The target was a bacterial DUF1857 domain-containing protein.

Target sequence: MTFEHIVQINDLTKPELPVLTRFQVWEGLVLRARRPDKFLVGVDDYEILDQGPAYLKRSLQLPGLQVVDEVTFWHEARIEYRTQPTATLPAATLVMDIEEPEPASLFVRFRYETASIENRGDSMPYDQYLEQAYVVTDIETIQIIRQLAETGVFC

Starting minibinder: DEVIERFLEKFKELLEEGSDSDSGVSAVYYSFYFYLISYFASHPDGDPEEVEEVLEEMMDAIEDFMEEERR

The two are predicted to dock like this:
């Protein structure tokens, strides 16, 4: 399954709304990687297993799941999450790209790649439900970043 | 089944905490929907009808919560 969703960051037609900078969006996306407990619902625990200037390896304890992933950063441009496969789960990828087609007209493109679940021999549209969950989660991520930026955390 | 019971307890707890708005309820629901599907993907022996039962219990909890908020 491949699914892509774009979230608008700034609506320049609404001057009453704060305008986020690329730096603020970037710092928010980096924080999402470093503090999954602030962004993901139900994170029971997490640990940074390894790190470098543009790299993290994380372990996340989610409801019913333990996930290990590797995160790669391209400064102010892209973050990529690669989930390690297990005996029962295939590898998965999430890529977040910051796009700015016009000055201050900022968007984040979320792209998900994973194995389809619909081949389990039932009629449930699991991929469609997962896509809806991705959309809701992406919007929530941006909302959290906006709220944090309004408190001055990102300067 | 102990995993499922704790899953639902955590869902109800976060529903109450994160539900100041309709978007908060949606975020909790879809996050736990994702966790449930991922759990079943990691347990190929699992019963598909159990997924539907858990989803139904999650919706019942949302309905009960929404009724309490109206009161």
């Amino acid at each position: 399954m491949t699914f892509e969703h774009i979230v608008q960051i700034n609506d320049l037609t609404k001057p009453e709304l704060p305008v986020l900078t690329r730096f603020q969006v970037w710092e928010g996306l980096v924080l999402r990687a470093r503090r999954p407990d602030k962004f993901l619902v139900g994170v029971d625990d997490y640990e940074i297993l390894d790190q470098g200037p543009a790299y993290l390896k994380r372990s996340l304890q989610l409801p019913g799941l333990q996930v290990v992933d590797e995160v790669t950063f391209w400064h102010e441009a892209r973050i990529e999450y690669r989930t390690q496969p297990t005996a029962t789960l295939p590898a998965a990828t999430l890529v977040m790209d910051i796009e700015e087609p016009e000055p201050a007209s900022l968007f984040v493109r979320f792209r998900y790649e994973t194995a389809s679940i619909e081949n389990r021999g039932d009629s449930m549209p699991y991929d469609q439900y997962l896509e809806q969950a991705y959309v809701v989660t992406d919007i929530e991520t941006i909302q959290i970043i906006r709220q944090l930026a309004e408190t001055g955390v990102f300067c | 089944d102990e995993v499922i019971e704790r899953f639902l307890e955590k869902f109800k707890e976060l529903l109450e905490e994160g539900s100041d708005s309709d978007s908060g309820v949606s975020a909790v629901y879809y996050s736990f929907y994702f966790y449930l599907i991922s759990y079943f993907a990691s347990h190929p022996d699992g019963d598909p009808e159990e997924v539907e039962e858990v989803l139904e219990e999650m919706m019942d909890a949302i309905e009960d919560f929404m009724e309490e908020e109206r009161r």

Every structure and effect on binding described here came from computational prediction, and none was measured.

## Design 1: F32K+Y35W+S38N

Making F32K+Y35W+S38N in the starting binder lowered predicted binding. All three swaps sat on binder helix 2. F32 had packed against target V41 and P63, and S38 against target L65. Y35 had touched all of these and L62, while hydrogen bonding to the V41 backbone. The variant could not be placed reliably on the target. A charged lysine and a bulkier ring plausibly suited this nonpolar patch poorly, though no single swap could be blamed. The starting binder remained the parent, the design on which the next swaps were made.

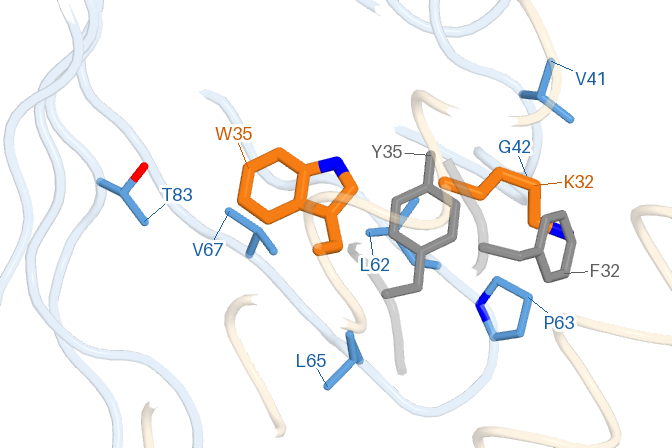
Y35W and F32K near target V41, L62, P63 and L65, with old side chains gray, new ones orange and target residues blue. Throughout, dashed lines are the polar contacts of just the one model drawn; some don't hold up in repeat predictions, and the text doesn't count them.

## Design 2: F7M

Following F7M, predicted binding was enhanced. On binder helix 1, methionine packed against target P63 just as phenylalanine had. Elsewhere, binder A41 replaced I37 against target I117, and binder S38 left target L65. A flexible side chain may have let the helices settle more comfortably, but the contacts offered no clear explanation. This design became the parent.

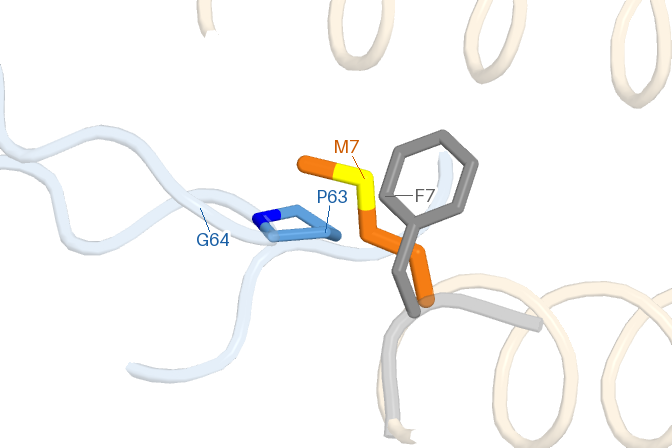
F7M beside target P63 and G64.

## Design 3: Y30A+F34I

Grafting Y30A+F34I onto the parent greatly improved its modelled grip. Both positions on binder helix 2 faced a target helix. A30 kept the tyrosine's contacts with target A133 and V136 but gave up Q132, while I34 kept target L130 and Y134 and added A133. Contacts around target P63 and G64 also rearranged. Removing two large rings probably let the helices sit closer, although neither swap was tested alone. Both were carried forward.

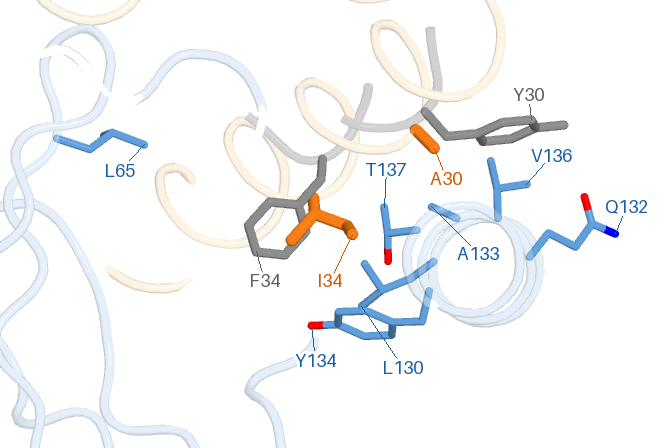
Y30A and F34I facing target L130, Q132, A133, Y134 and V136.

## Design 4: S26E

With S26E, the binder was expected to bind about equally well. S26, on binder helix 2, had only grazed target V136. The longer glutamate packed against it, and binder E52 gained a hydrogen bond to target Y126. Valine offered no partner for the new charge, which may be why the extra contact brought no clear benefit. The parent was kept.

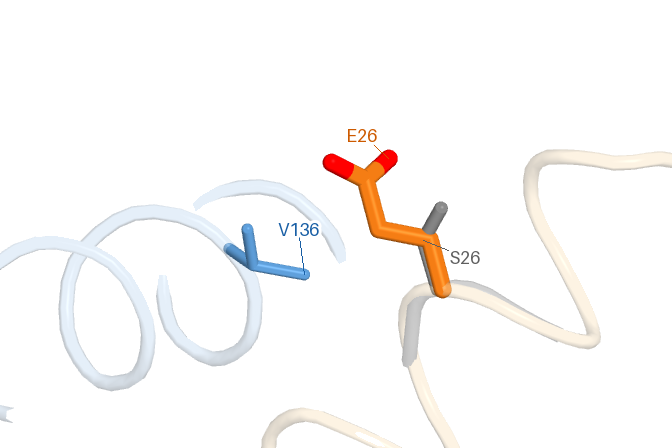
S26E next to target V136.

## Design 5: Y33F

Y33F was predicted to weaken binding sharply. In the parent, Y33 on helix 2 packed against target Y129 and L130 and hydrogen bonded to the backbone of target Y126. Phenylalanine lacked only the hydroxyl, yet no dependable binding arrangement emerged. This suggested that the hydrogen bond helped fix the ring in place, as a directional bond can do better than packing alone. The swap was dropped.

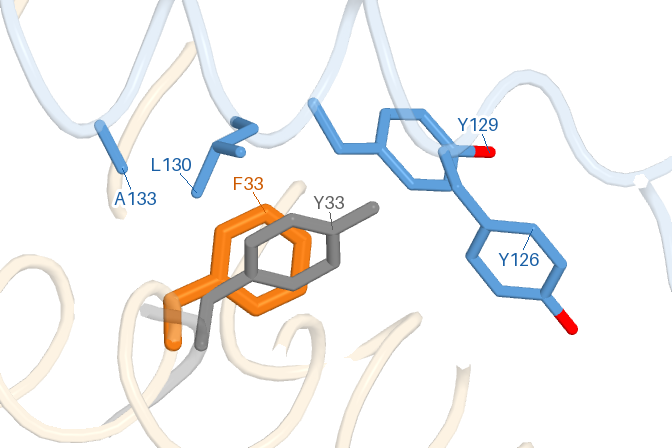
Y33F among target Y126, Y129, L130 and A133.

## Design 6: L14H+I37L

For L14H+I37L, the computed consequence was much worse binding. Binder L14, on helix 1, had lightly touched target V41 and G42, while I37 on helix 2 packed against target I117 and L130. The variant's placement was too uncertain to read contacts from. Histidine added polarity and leucine moved a branch point, and either could have disturbed the fit. The parent stayed.

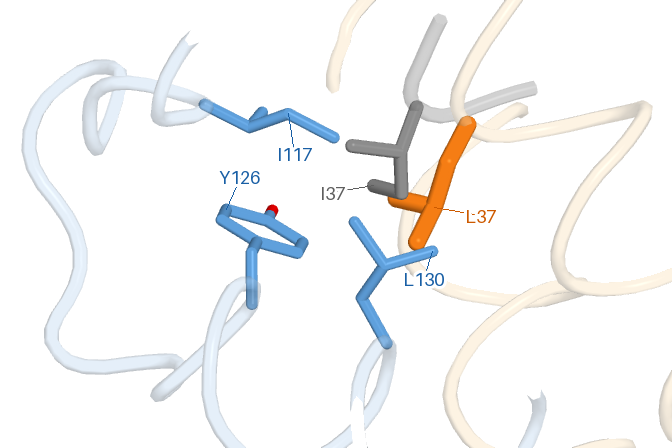
I37L near target I117, Y126 and L130.

## Design 7: S42A

Making S42A in the parent sent predicted binding far down. At the end of binder helix 2, S42 had hydrogen bonded to the backbone of target T88 and packed against L89. With alanine, the model found no convincing docking. Losing the hydroxyl may have removed a tether that this particular parent relied on. The parent was unchanged.

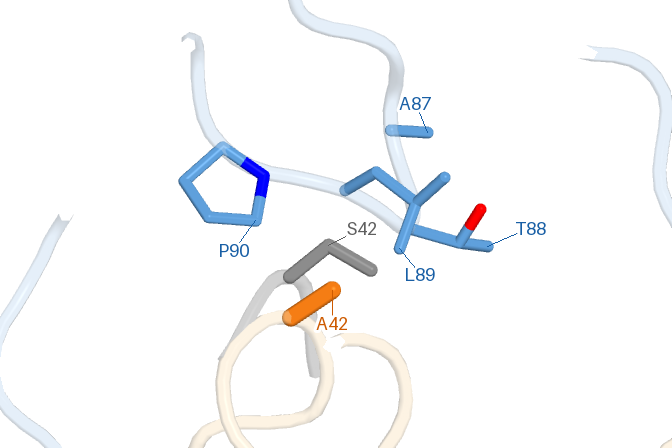
S42A beside target A87, T88, L89 and P90.

## Design 8: S23R

Following S23R, predicted binding was greatly reduced. S23, early in binder helix 2, had made no lasting contact with the target, and the arginine variant had no reliable placement. The contacts therefore could not explain the loss, and the parent was retained.

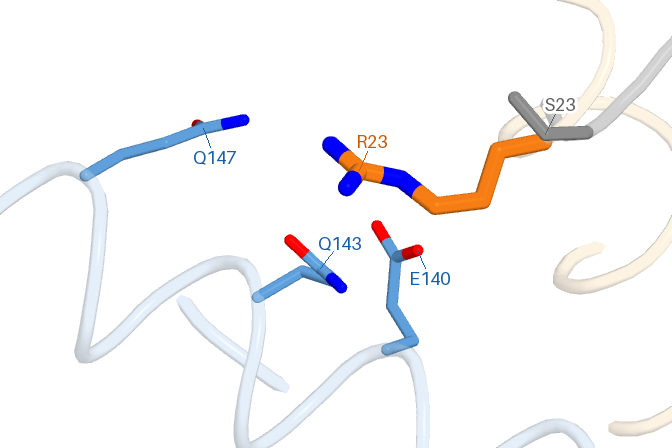
S23R near target E140, Q143 and Q147.

## Design 9: I34L

Grafting I34L onto the parent greatly loosened its modelled grip. Binder I34 had nestled against target L130, A133 and Y134. Leucine instead met target Y126 and Y129, with the binder in a different pose. The two side chains are isomers, but isoleucine branches nearer the backbone, so this site appeared to select for shape as well as greasiness. I34 was kept.

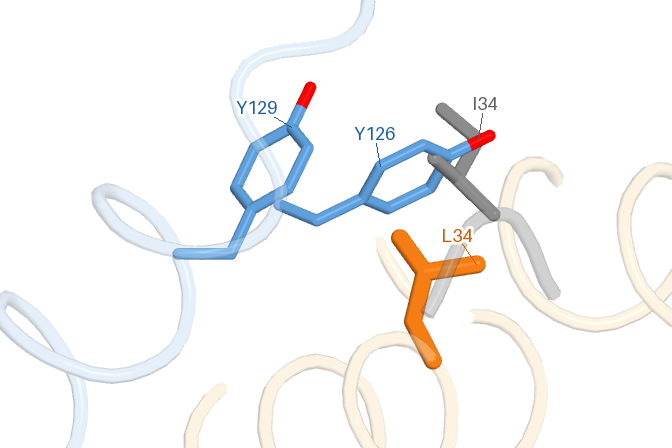
I34L with target Y126 and Y129, the old binder laid onto the new pose.

## Design 10: A27P+L55W

With A27P+L55W, the binder was expected to bind far worse. Binder A27 on helix 2 had packed against target E140, and L55 on helix 3 had brushed target Y126. No trustworthy complex was obtained. Proline lacks the backbone NH used in helical hydrogen bonding, and tryptophan needs much more room than leucine, so either might have been responsible. Neither was kept.

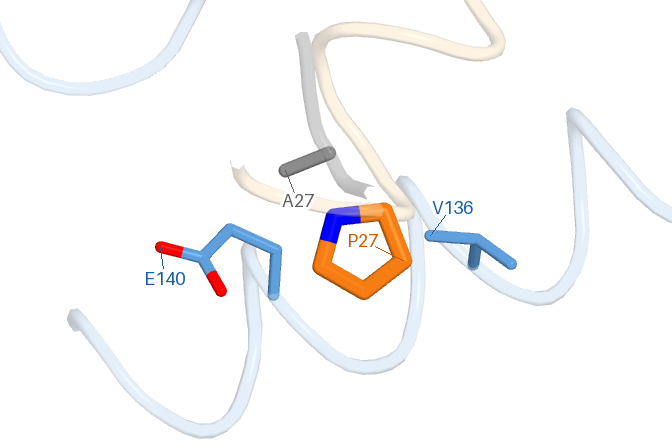
A27P near target V136 and E140, the variant laid onto the earlier design's pose.

## Design 11: S23R+S42A+E52D

S23R+S42A+E52D was predicted to strengthen binding. Binder R23 just reached target I139 and E140, and A42 packed against target T88 and L89 without the serine's hydrogen bond. On binder helix 3, E52 had packed against target M124 close to the like charge of D122, whereas the shorter D52 only skimmed M124 and Y126. Binder G46 gained a backbone hydrogen bond to target R120, and binder P48 settled against target I117 and Y126.

S23R and S42A had each been very damaging alone, so their effects depended on context. Eased repulsion and the new contacts may have compensated, but E52D was never tested by itself. All three swaps entered the new parent.

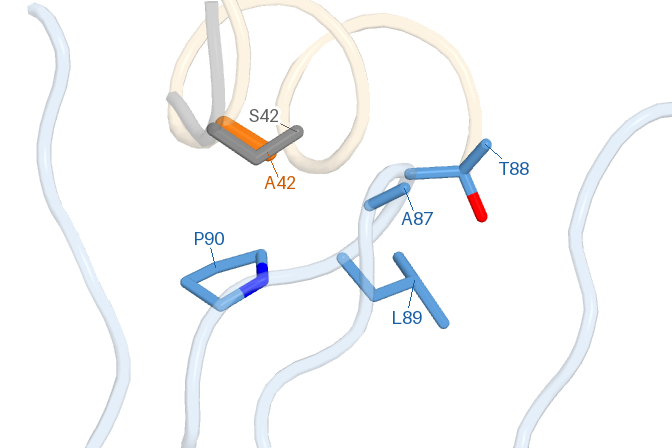
S42A with target A87, T88, L89 and P90.

## Design 12: D20K+I37L+A41L

For D20K+I37L+A41L, the computed result was much weaker binding. Binder loop position 20 made no stable target contact with either charge. On helix 2, L41 packed against target P90 and I117, which alanine had only grazed. However, L37 kept only target Y126, losing I117 and L130, and binder P48 left target I117 and Y126. The two leucines may have disrupted the fit around I117. The parent stayed.

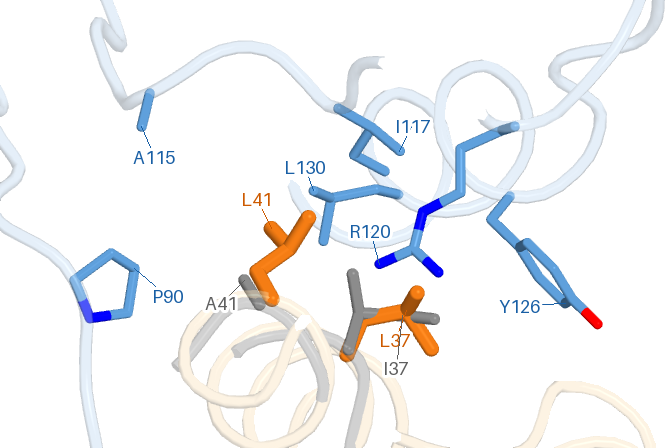
A41L and I37L among target P90, A115, I117, R120, Y126 and L130.

## Design 13: L14H+S26E+I37L

Making L14H+S26E+I37L in the parent cut predicted binding steeply. Locally, things looked sound: binder H14 packed against target V41 and hydrogen bonded to the G42 backbone, E26 met target V136, and L37 kept the isoleucine's partners. Yet binder F32 lost target P63, and P48 again lost target I117 and Y126. Every design containing I37L had fared far worse, which cast suspicion on that swap without isolating it. None of the three was kept.

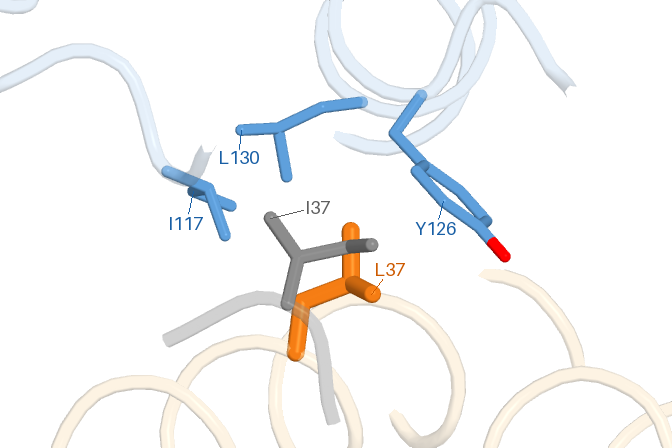
I37L against target I117, Y126 and L130.

## Design 14: A41L+V51I

Following A41L+V51I, predicted binding was essentially unaltered. Binder L41 packed against target P90, A115 and I117, while position 51 on helix 3 had no steady contact before or after. Binder E49 moved away from the like charge of target D122, but P48 lost target I117. Gains and losses may have cancelled. The parent was retained, although leucine at 41 was evidently tolerable here.

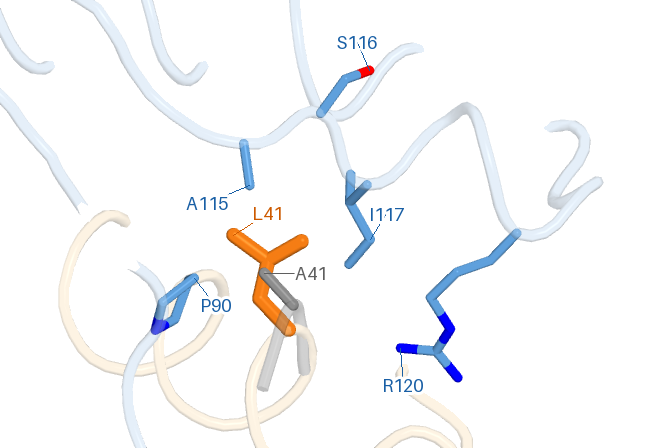
A41L beside target P90, A115, I117 and R120.

## Design 15: Y33T+A41L+D60E

Grafting Y33T+A41L+D60E onto the parent loosened its modelled grip. Binder T33 touched target Y129 and A133 but lost L130 and the hydrogen bond to the Y126 backbone, presumably being too short. L41 packed against target P90 and I117, while binder I37 and P48 both left I117. Position 60, on helix 3, stayed clear of the target. The result agreed with Y33F in favoring tyrosine, though the other swaps could have contributed. The parent stayed.

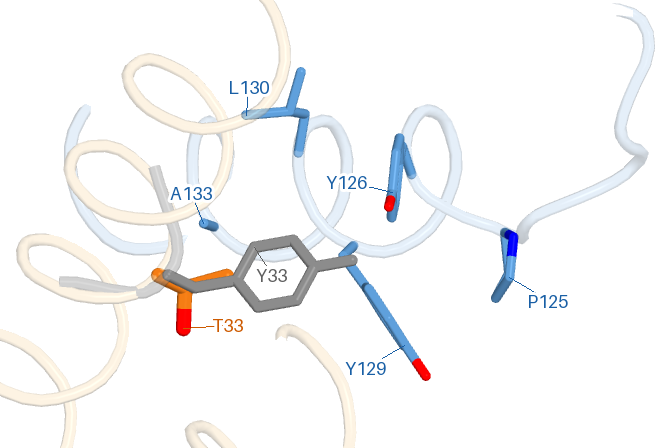
Y33T near target Y126, Y129, L130 and A133.

## Design 16: A27F+A42F+E69Y

With A27F+A42F+E69Y, the binder was expected to bind worse. Binder F27 added target V41 and T137 to its contact with E140, and F42 spread along the target loop from T86 to P90. On helix 3, Y69 lost the glutamate's contact with target I139. Binder Y35 also left target L65, and P48 left I117 and Y126. The new rings may have gained their contacts by pushing established ones apart. The design was set aside.

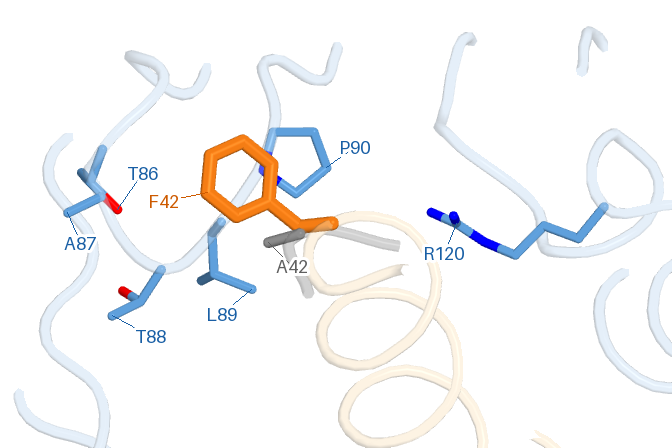
A42F along target T86, A87, T88, L89 and P90.

## Design 17: F40W

F40W was predicted to weaken binding severely. F40, on binder helix 2, had packed against target I117 and made a backbone hydrogen bond to R120. Tryptophan packed against target I117, R120 and Y126, but that bond disappeared. Farther away, binder F32 lost target V41 and P63, and Y35 lost its hydrogen bond to V41. The larger ring probably levered the helix out of position. F40 was kept.

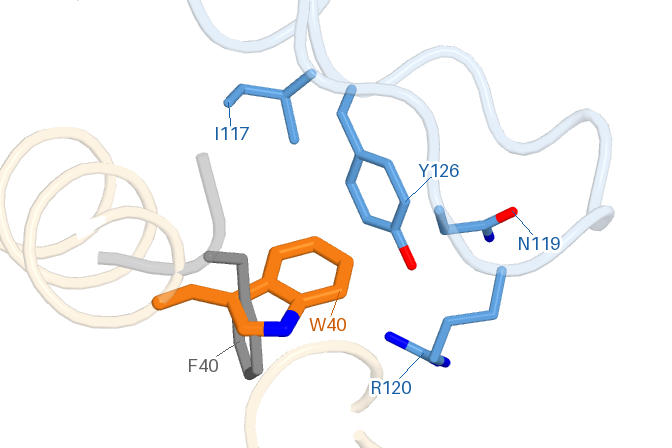
F40W among target I117, N119, R120 and Y126.

## Design 18: F32I+I34M+E56L

For F32I+I34M+E56L, the computed consequence was a large drop in binding. The pose shifted: binder residue 32 left target V41 and P63 to graze Y129, while residue 34 left L130, A133 and Y134 for P63. On helix 3, L56 packed against target M124, which glutamate had scarcely reached. Binder A27 and A30 lost their contacts too. As with I34L, changing the shapes on helix 2 seemed to unseat it, though the blame could not be divided. The parent stayed.

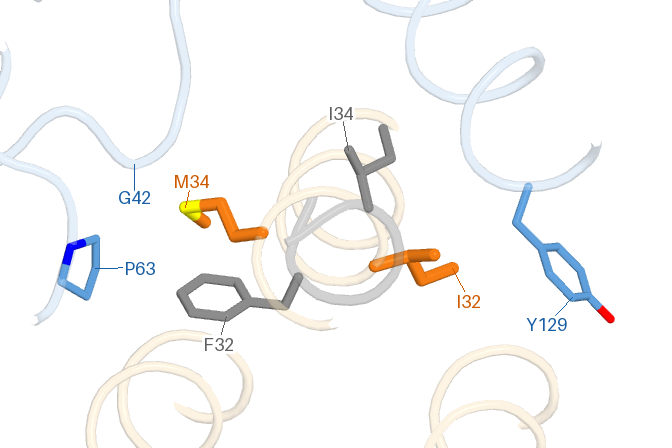
I34M and F32I with target G42, P63 and Y129, the old binder laid onto the new pose.

## Design 19: S26E+A41L

Making S26E+A41L in the parent lowered predicted binding. Binder E26 again packed against target V136, but L41 packed only against I117. Binder I37 and P48 lost target I117, and G46 lost its backbone hydrogen bond to R120. Both swaps had appeared in roughly neutral designs, so the loss probably reflected context, with leucine here displacing its neighbors. Neither was kept.

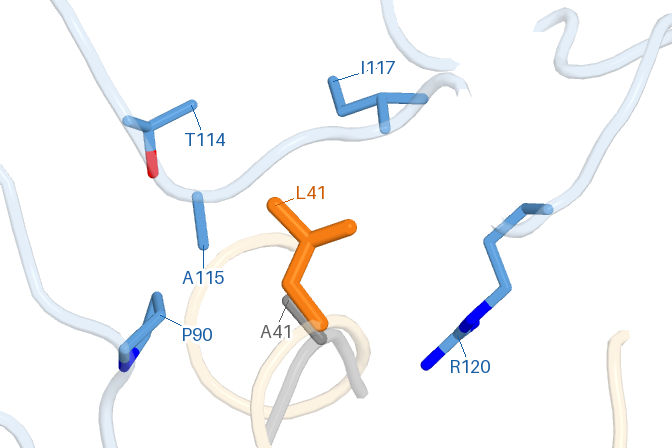
A41L near target P90, A115, I117 and R120.

## What the predictions favored

Design 11 was the best overall, with a confidently modelled interface and far better predicted binding than the start. It carried F7M+S23R+Y30A+F34I+S42A+E52D.

Final sequence: DEVIERMLEKFKELLEEGSDSDRGVSAVYASFYIYLISYFAAHPDGDPEEVDEVLEEMMDAIEDFMEEERR

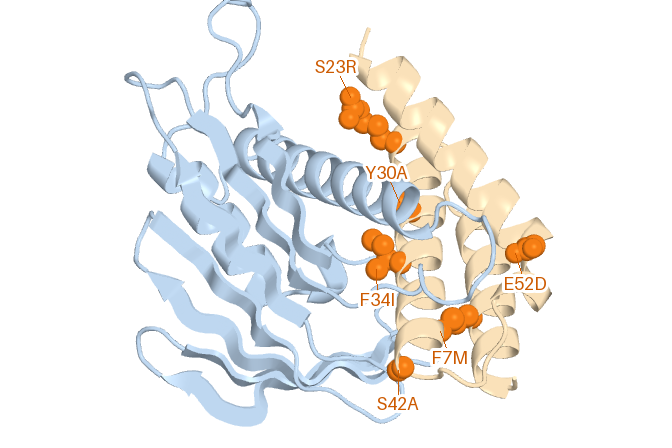
The whole final complex, with the target pale blue, the binder pale orange and side chains that differ from the start as orange spheres.

Binder helix 2 carried the core of the interface. Against the target helix spanning Y126 to E140, the predictions favored small residues at binder 27 and 30, isoleucine at 34, and tyrosine at 33 for its hydrogen bond to the Y126 backbone. Against target V41, L62, P63 and L65, they favored keeping the aromatic F32 and Y35, supported from helix 1 by M7 and by a salt bridge from K10 to target D44.

Around target I117, the favored arrangement was binder I37, F40 and P48, with backbone hydrogen bonds from F40 and G46 to target R120. Alanine sufficed at binder 41, and A42 and R23 were favored only together with D52. On helix 3, binder M59, I62, F65 and M66 supplied nonpolar packing along the target from M124 to I139, and E63 hydrogen bonded to target Y129, though these positions were never varied.

The predictions argued against removing the hydroxyl of binder Y33, reshaping I34 or enlarging F40 and, less conclusively, against leucine at 37 or rings at 27 and 42. Bulk that added local contacts often cost others elsewhere, so the favored side chains were those that left the rest of the binder seated.